Q: What is the target?

A: A Bacillaceae protein annotated as a large polyvalent protein-associated domain-containing protein, possibly just one domain of it. The site lies across helices and an adjoining loop. All structures and binding changes here are computed predictions, not observations.

Q: Here is the target: MKFDILKADEKFRYQLLSRMKQDCYYYLGNGGRNPENLWASNEEKQLKTMKELWKSFPPTDTPEWLTWEDIVSLESRMIGNSSQQTTLDLNS

And the starting nanobody: QVQLVESGGGSVQAGGSLRLSCAASGSTISSNTMAWFRQAPGKGREGVAVIGSSTDYGDAVKGRFTISQDNAKNTLYLQMNSLKPEDTAMYYCAADDTPFTGEGWLKVVAWDYWGQGTQVTVSS

Predicted starting complex, target first:
Amino acid sequence: MKFDILKADEKFRYQLLSRMKQDCYYYLGNGGRNPENLWASNEEKQLKTMKELWKSFPPTDTPEWLTWEDIVSLESRMIGNSSQQTTLDLNS
Amino acid sequence: QVQLVESGGGSVQAGGSLRLSCAASGSTISSNTMAWFRQAPGKGREGVAVIGSSTDYGDAVKGRFTISQDNAKNTLYLQMNSLKPEDTAMYYCAADDTPFTGEGWLKVVAWDYWGQGTQVTVSS
């Protein structure tokens, strides 16, 4: 039976997004880019799910600790560049 | 890659009506969440209407505007009735292939595809 995380209550979605964000930073750092450390076990699915979770919040309840730009930056760093994305060096 | 082209903008007297169209290519509108946004001079883009699994409207246009789509023509529409001078803006078609829930659609930065816009001017 599949669990639909987008239909879960707001507290669950909030906590899952926080965990998925932490997984991405570990993946890029001490996790050595091992996708087994990601909640979704796959880079593309991880970022797609994070985008869907982020989009599930109204403007007033959107987590302040993760912006859309942060997710796009994580996507570029974990999967590859788009022609218009900045690198980590440009963000520092 | 989705391309969106808006049309149907123009000048109209207050109280009048216009119908905007957004022709889509590169993907089907039935596979996407579709929306209209608008931007008045010196202001940010604001949500006007969204259609996907359900339909929603910005508070300023509820009861006056109707979003619809024709899947056979791959075209999104915005019927604008009882127009007011404050409806004057550049109107943009937007598309995204992921679902939005509740008021999440109002977050402009999360929309992947945009048209060039069509100008609507409502004179008093």
């Amino acid at each position: 039976m599949k669990f639909d995380i987008l239909k879960a209550d707001e507290k669950f979605r909030y906590q899952l997004l926080s965990r998925m964000k932490q997984d991405c930073y570990y993946y890029l750092g001490n996790g050595g880019r091992n996708p087994e450390n990601l909640w979704a076990s796959n880079e593309e699915k991880q970022l797609k799910t994070m985008k869907e979770l982020w989009k599930s919040f109204p403007p007033t309840d959107t987590p302040e600790w993760l912006t859309w730009e942060d997710i796009v930056s994580l996507e570029s760093r974990m999967i590859g560049n788009s022609s218009q994305q900045t690198t980590l060096d440009l963000n520092s | 890659q989705v391309q969106l082209v808006e049309s149907g903008g123009g000048s109209v007297q207050a109280g009048g009506s216009l119908r905007l169209s957004c022709a889509a290519s590169g993907s089907t509108i039935s596979s996407n969440t579709m929306a209209w946004f608008r931007q008045a001079p010196g202001k940010g883009r604001e949500g006007v209407a969204v259609i996907g699994s359900s339909t929603d409207y910005g508070d300023a246009v509820k009861g006056r505007f109707t979003i619809s789509q024709d899947n056979a023509k791959n075209t999104l529409y915005l019927q604008m009735n009882s127009l007011k001078p404050e409806d004057t803006a550049m109107y943009y078609c937007a598309a995204d292939d992921t679902p939005f829930t509740g008021e999440g659609w109002l977050k402009v930065v999360a929309w992947d595809y945009w048209g060039q816009g069509t100008q609507v001017t409502v004179s008093s």

How do they meet?

A: Through the binder's CDR3, which touches the target's helical E52, W54, K55 and W68 and its loop residues F57, P58, P59 and T62. Numbering is sequential, with no antibody scheme. All edits fall in CDR3, and each is compared with the reference, the best design so far.

Q: Round one is K107M. The binder's K107 hydrogen-bonds to the target's T62 and the backbone of W54 and F57, and rests against W54, P59 and T62. What does the edit do to the interaction?

A: It loosens it in the prediction, leaving no reliable pose. Methionine has similar reach but probably cannot replace those hydrogen bonds.

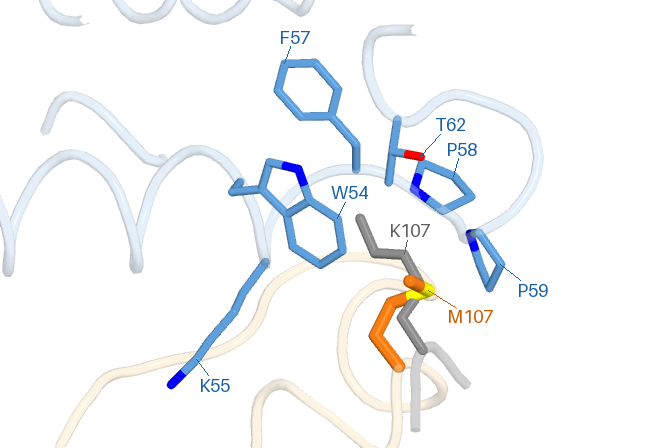
K107M beside target W54, F57, P59 and T62, with the old side chain gray, the new one orange and target residues blue. The close-ups each come from a single predicted structure, whose polar contacts are dashed; a bond that most other predictions lack is treated as absent in the text.

Q: How is binding affected by K107F, replacing the same lysine?

A: Very negatively, by prediction, with the pose uncertain. The ring donates no hydrogen bond and may be too bulky.

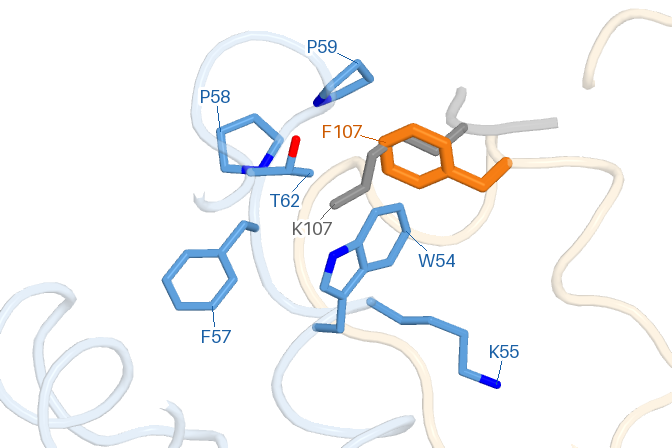
K107F with target W54, F57, P59 and T62.

Q: The binder's P99 grazes the target's L6, E52 and K55. Is binding preserved with P99S?

A: Essentially, the model says. Serine only brushes K55, so proline's ring seems dispensable. The reference stays.

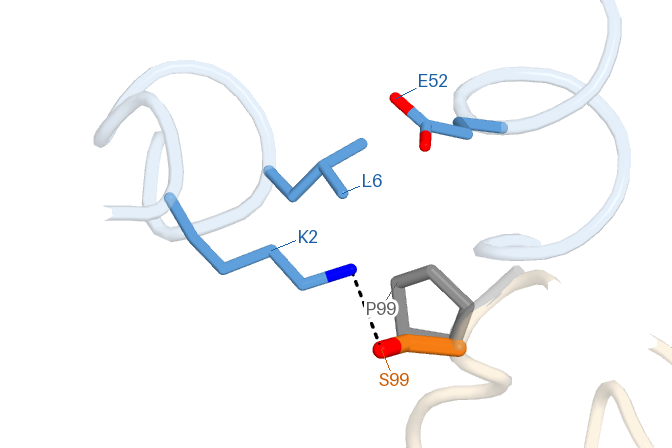
P99S near target L6 and E52.

Q: The binder's F100 leans on the target's K55. Does F100D reduce binding?

A: Yes, sharply in the prediction, and no dependable pose emerges. An acid might seem to suit a lysine, but the target's nearby E52 could repel it.

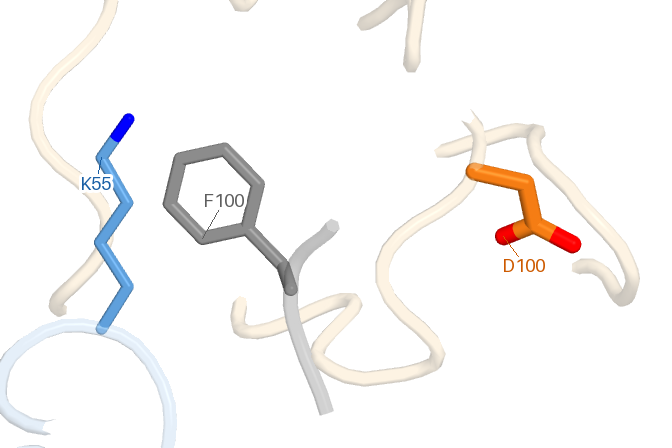
F100D by target K55, overlaid on the earlier pose.

Q: The binder's A110 sits against the target's K55 and W68. Say what A110W does.

A: It greatly loosens the predicted interaction, and the binder cannot be placed with confidence. Tryptophan probably overfills the space.

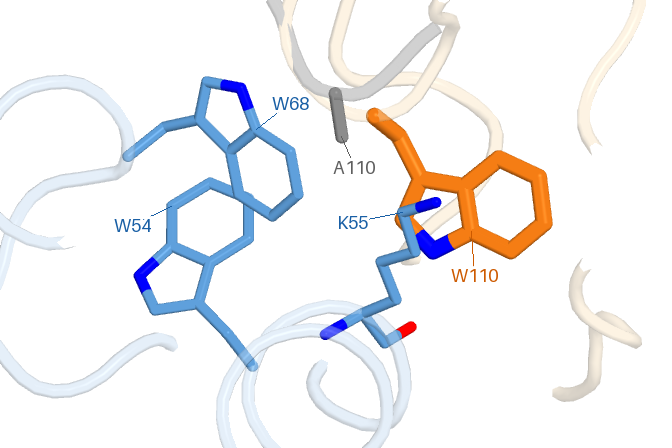
A110W with target W54, K55 and W68, overlaid on the earlier pose.

Q: Back to the ring on the target's K55: how does F100S affect binding?

A: Hardly at all, as modelled. Serine only grazes K55, and the binder's T98 loses its hydrogen bond to that lysine. The ring appears inessential, but the reference stays.

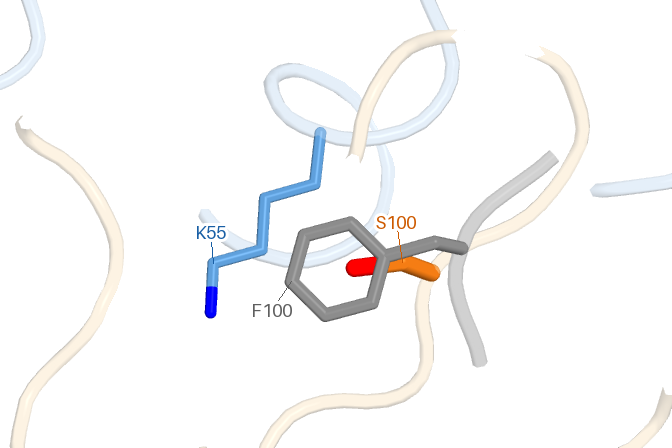
F100S beside target K55.

Q: K107N shortens the lysine that bonds to the target's W54, F57 and T62. Is binding preserved?

A: Preserved and improved, the model predicts, so this becomes the reference. N107 keeps the bond to F57's backbone and lies against W54 and P59, while the binder's T101 gains contact with the target's L6. A compact amide may satisfy the backbone without the cost of confining a long, charged chain.

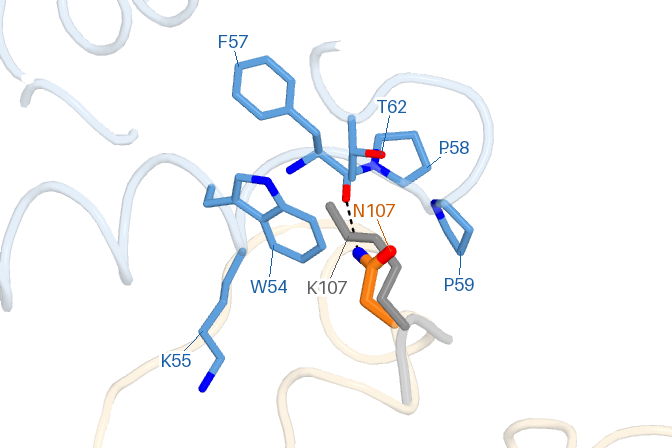
K107N with target W54, F57, P59 and T62.

Q: The binder's G104 lightly touches the target from K55 through P58. Does G104T reduce binding?

A: Yes, heavily by prediction, with no trustworthy pose. Threonine may crowd the target or prevent a bend that glycine allows.

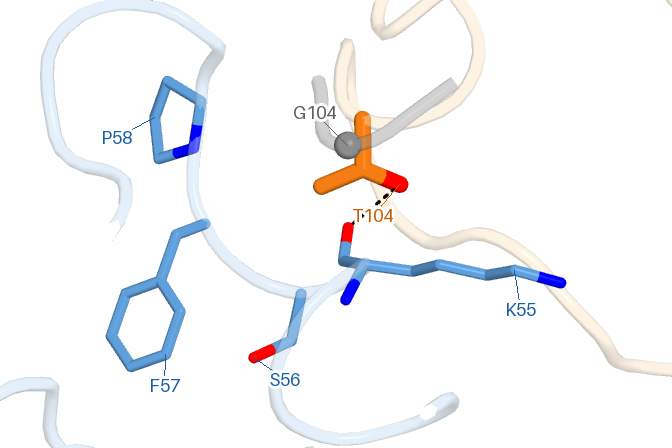
G104T near target K55, S56, F57 and P58.

Q: What does N107R do, replacing the amide set among the target's W54, F57 and P59?

A: It loosens the computed interaction greatly and leaves the pose unresolved. Arginine can donate hydrogen bonds, but its broad tip may not fit where lysine's did.

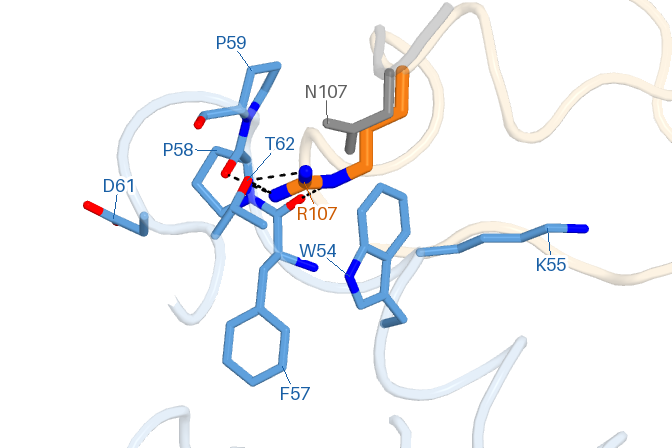
N107R with target W54, F57, P59 and T62.

Q: And how is binding affected by N107Y, at that same amide?

A: The predicted loss is large, again without a credible pose. As with phenylalanine, ring bulk is the likely obstacle, and a hydroxyl does not compensate.

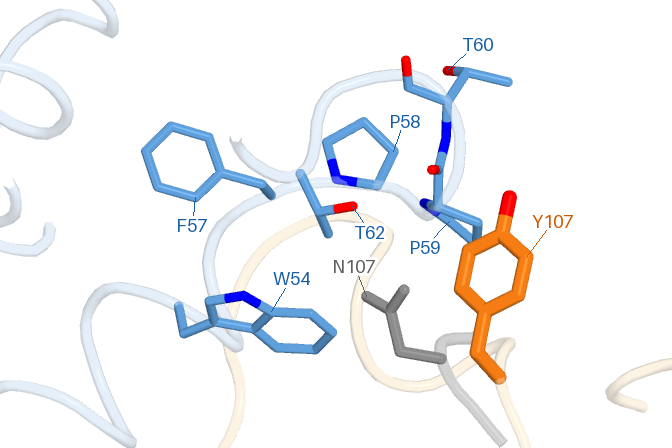
N107Y with target W54, F57 and P59, overlaid on the earlier pose.

Q: The binder's L106 rests on the target's P59. Is binding preserved with L106Y?

A: No, predicted binding falls steeply and the placement is doubtful. Aromatic rings often stack well on proline, so that contact alone does not explain it.

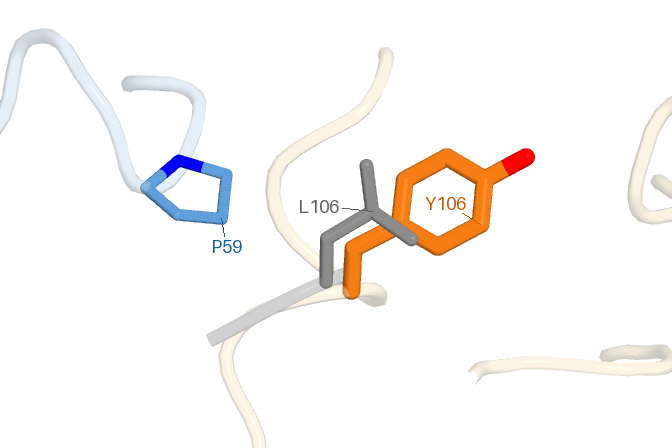
L106Y beside target P59.

Q: In the current reference, the binder's P99 lies against the target's E52. Does P99R reduce binding?

A: No, it increases predicted binding and is carried forward. R99 forms a salt bridge with the target's D4, contacts L6 and hydrogen-bonds through its own backbone to E52. The binder's T98 also gains contact with K48. Since serine changed little earlier, arginine's reach and charge probably matter more than removing proline.

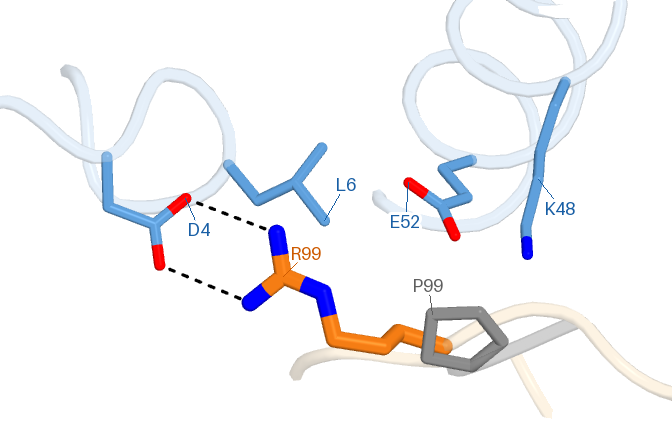
P99R with target D4, L6, K48 and E52.

Q: The binder's D97 just brushes the target's K48. Say what D97Y does.

A: It loosens the modelled interaction. Tyrosine settles against K48, but the binder's T98 loses its contact there. The edit may merely trade contacts while giving up an acid near the target's lysines.

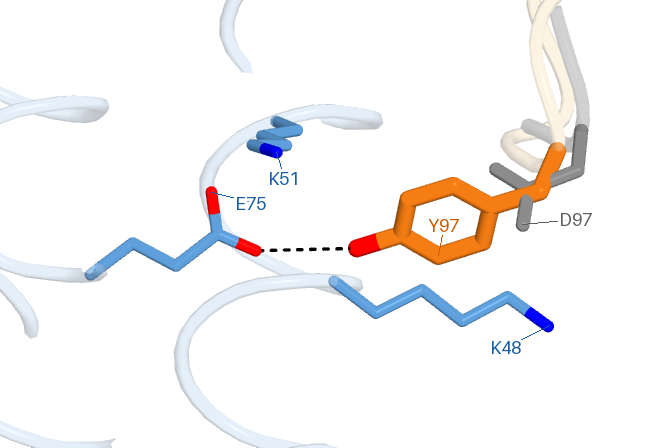
D97Y near target K48, K51 and E75.

Q: The binder's T98 touches the target's K48 and E52 and hydrogen-bonds to K55. How does T98I affect binding?

A: Very positively in the prediction, making it the reference. I98 nestles against K51, E52 and K55, with a hydrogen bond from its own backbone to K55. Its K48 contact goes, as does R99's backbone bond to E52. These charged target residues have nonpolar stems, which isoleucine probably covers better than threonine.

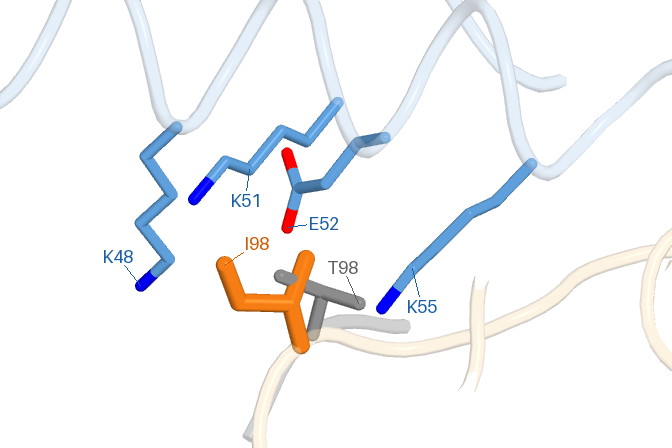
T98I with target K48, K51, E52 and K55.

Q: The binder's D96 makes a salt bridge with the target's K55. Is binding preserved with D96Y?

A: No, it is predicted to drop greatly, with no convincing pose. Losing the charge pair is the likely cause, though added bulk may contribute.

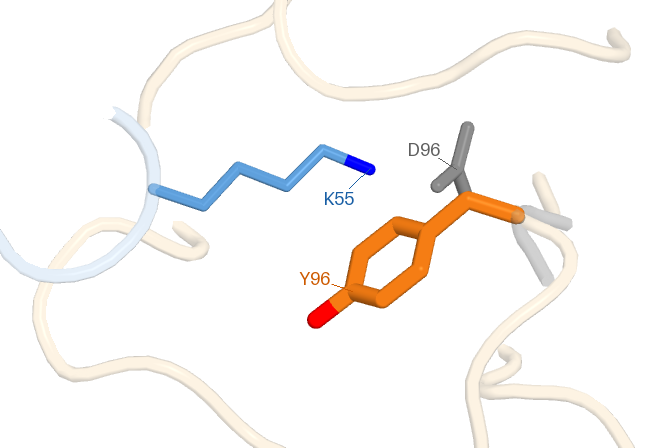
D96Y by target K55, overlaid on the earlier pose.

Q: Does F100Y, adding a hydroxyl to the ring on the target's K55, reduce binding?

A: Yes, markedly in the model, and the pose becomes uncertain. The contacts do not say why. Given that serine was tolerated, the trouble may be a hydroxyl held so far out.

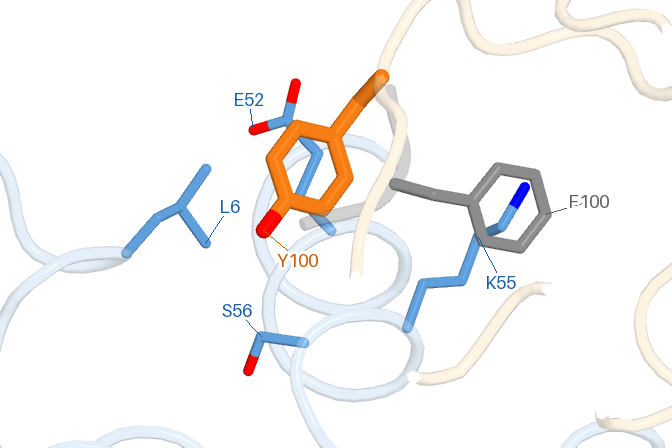
F100Y with target L6, E52, K55 and S56.

Q: Which design is best overall?

A: The one combining K107N, P99R and T98I. It is predicted to bind far better than the start, with a confidently modelled interface in which R99 forms salt bridges with both D4 and E52 of the target.

Its sequence is: QVQLVESGGGSVQAGGSLRLSCAASGSTISSNTMAWFRQAPGKGREGVAVIGSSTDYGDAVKGRFTISQDNAKNTLYLQMNSLKPEDTAMYYCAADDIRFTGEGWLNVVAWDYWGQGTQVTVSS

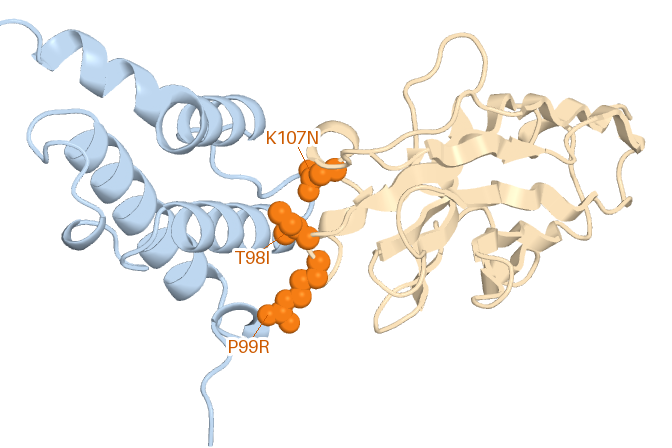
The final complex, target pale blue and binder pale orange, with the changed side chains as orange spheres.

Q: What does this target want from a binder?

A: Around the target's K51, E52 and K55, the predictions favor an acid at binder position 96 to pair with K55, and a branched hydrophobe at 98 to cover the side-chain stems. Arginine at 99 reaches the target's D4 and E52. At 107, they favor a compact hydrogen-bond donor facing F57's backbone, asparagine over lysine.

They also favor keeping the binder's D97, G104, L106 against the target's P59, and small A110, which joins V109 against the target's W54 and W68. Position 100 takes phenylalanine or serine, but avoid aspartate or tyrosine there, and methionine or arginine at 107. Be wary of new aromatic bulk: every such edit, at 96, 97, 100, 106, 107 or 110, lowers predicted binding.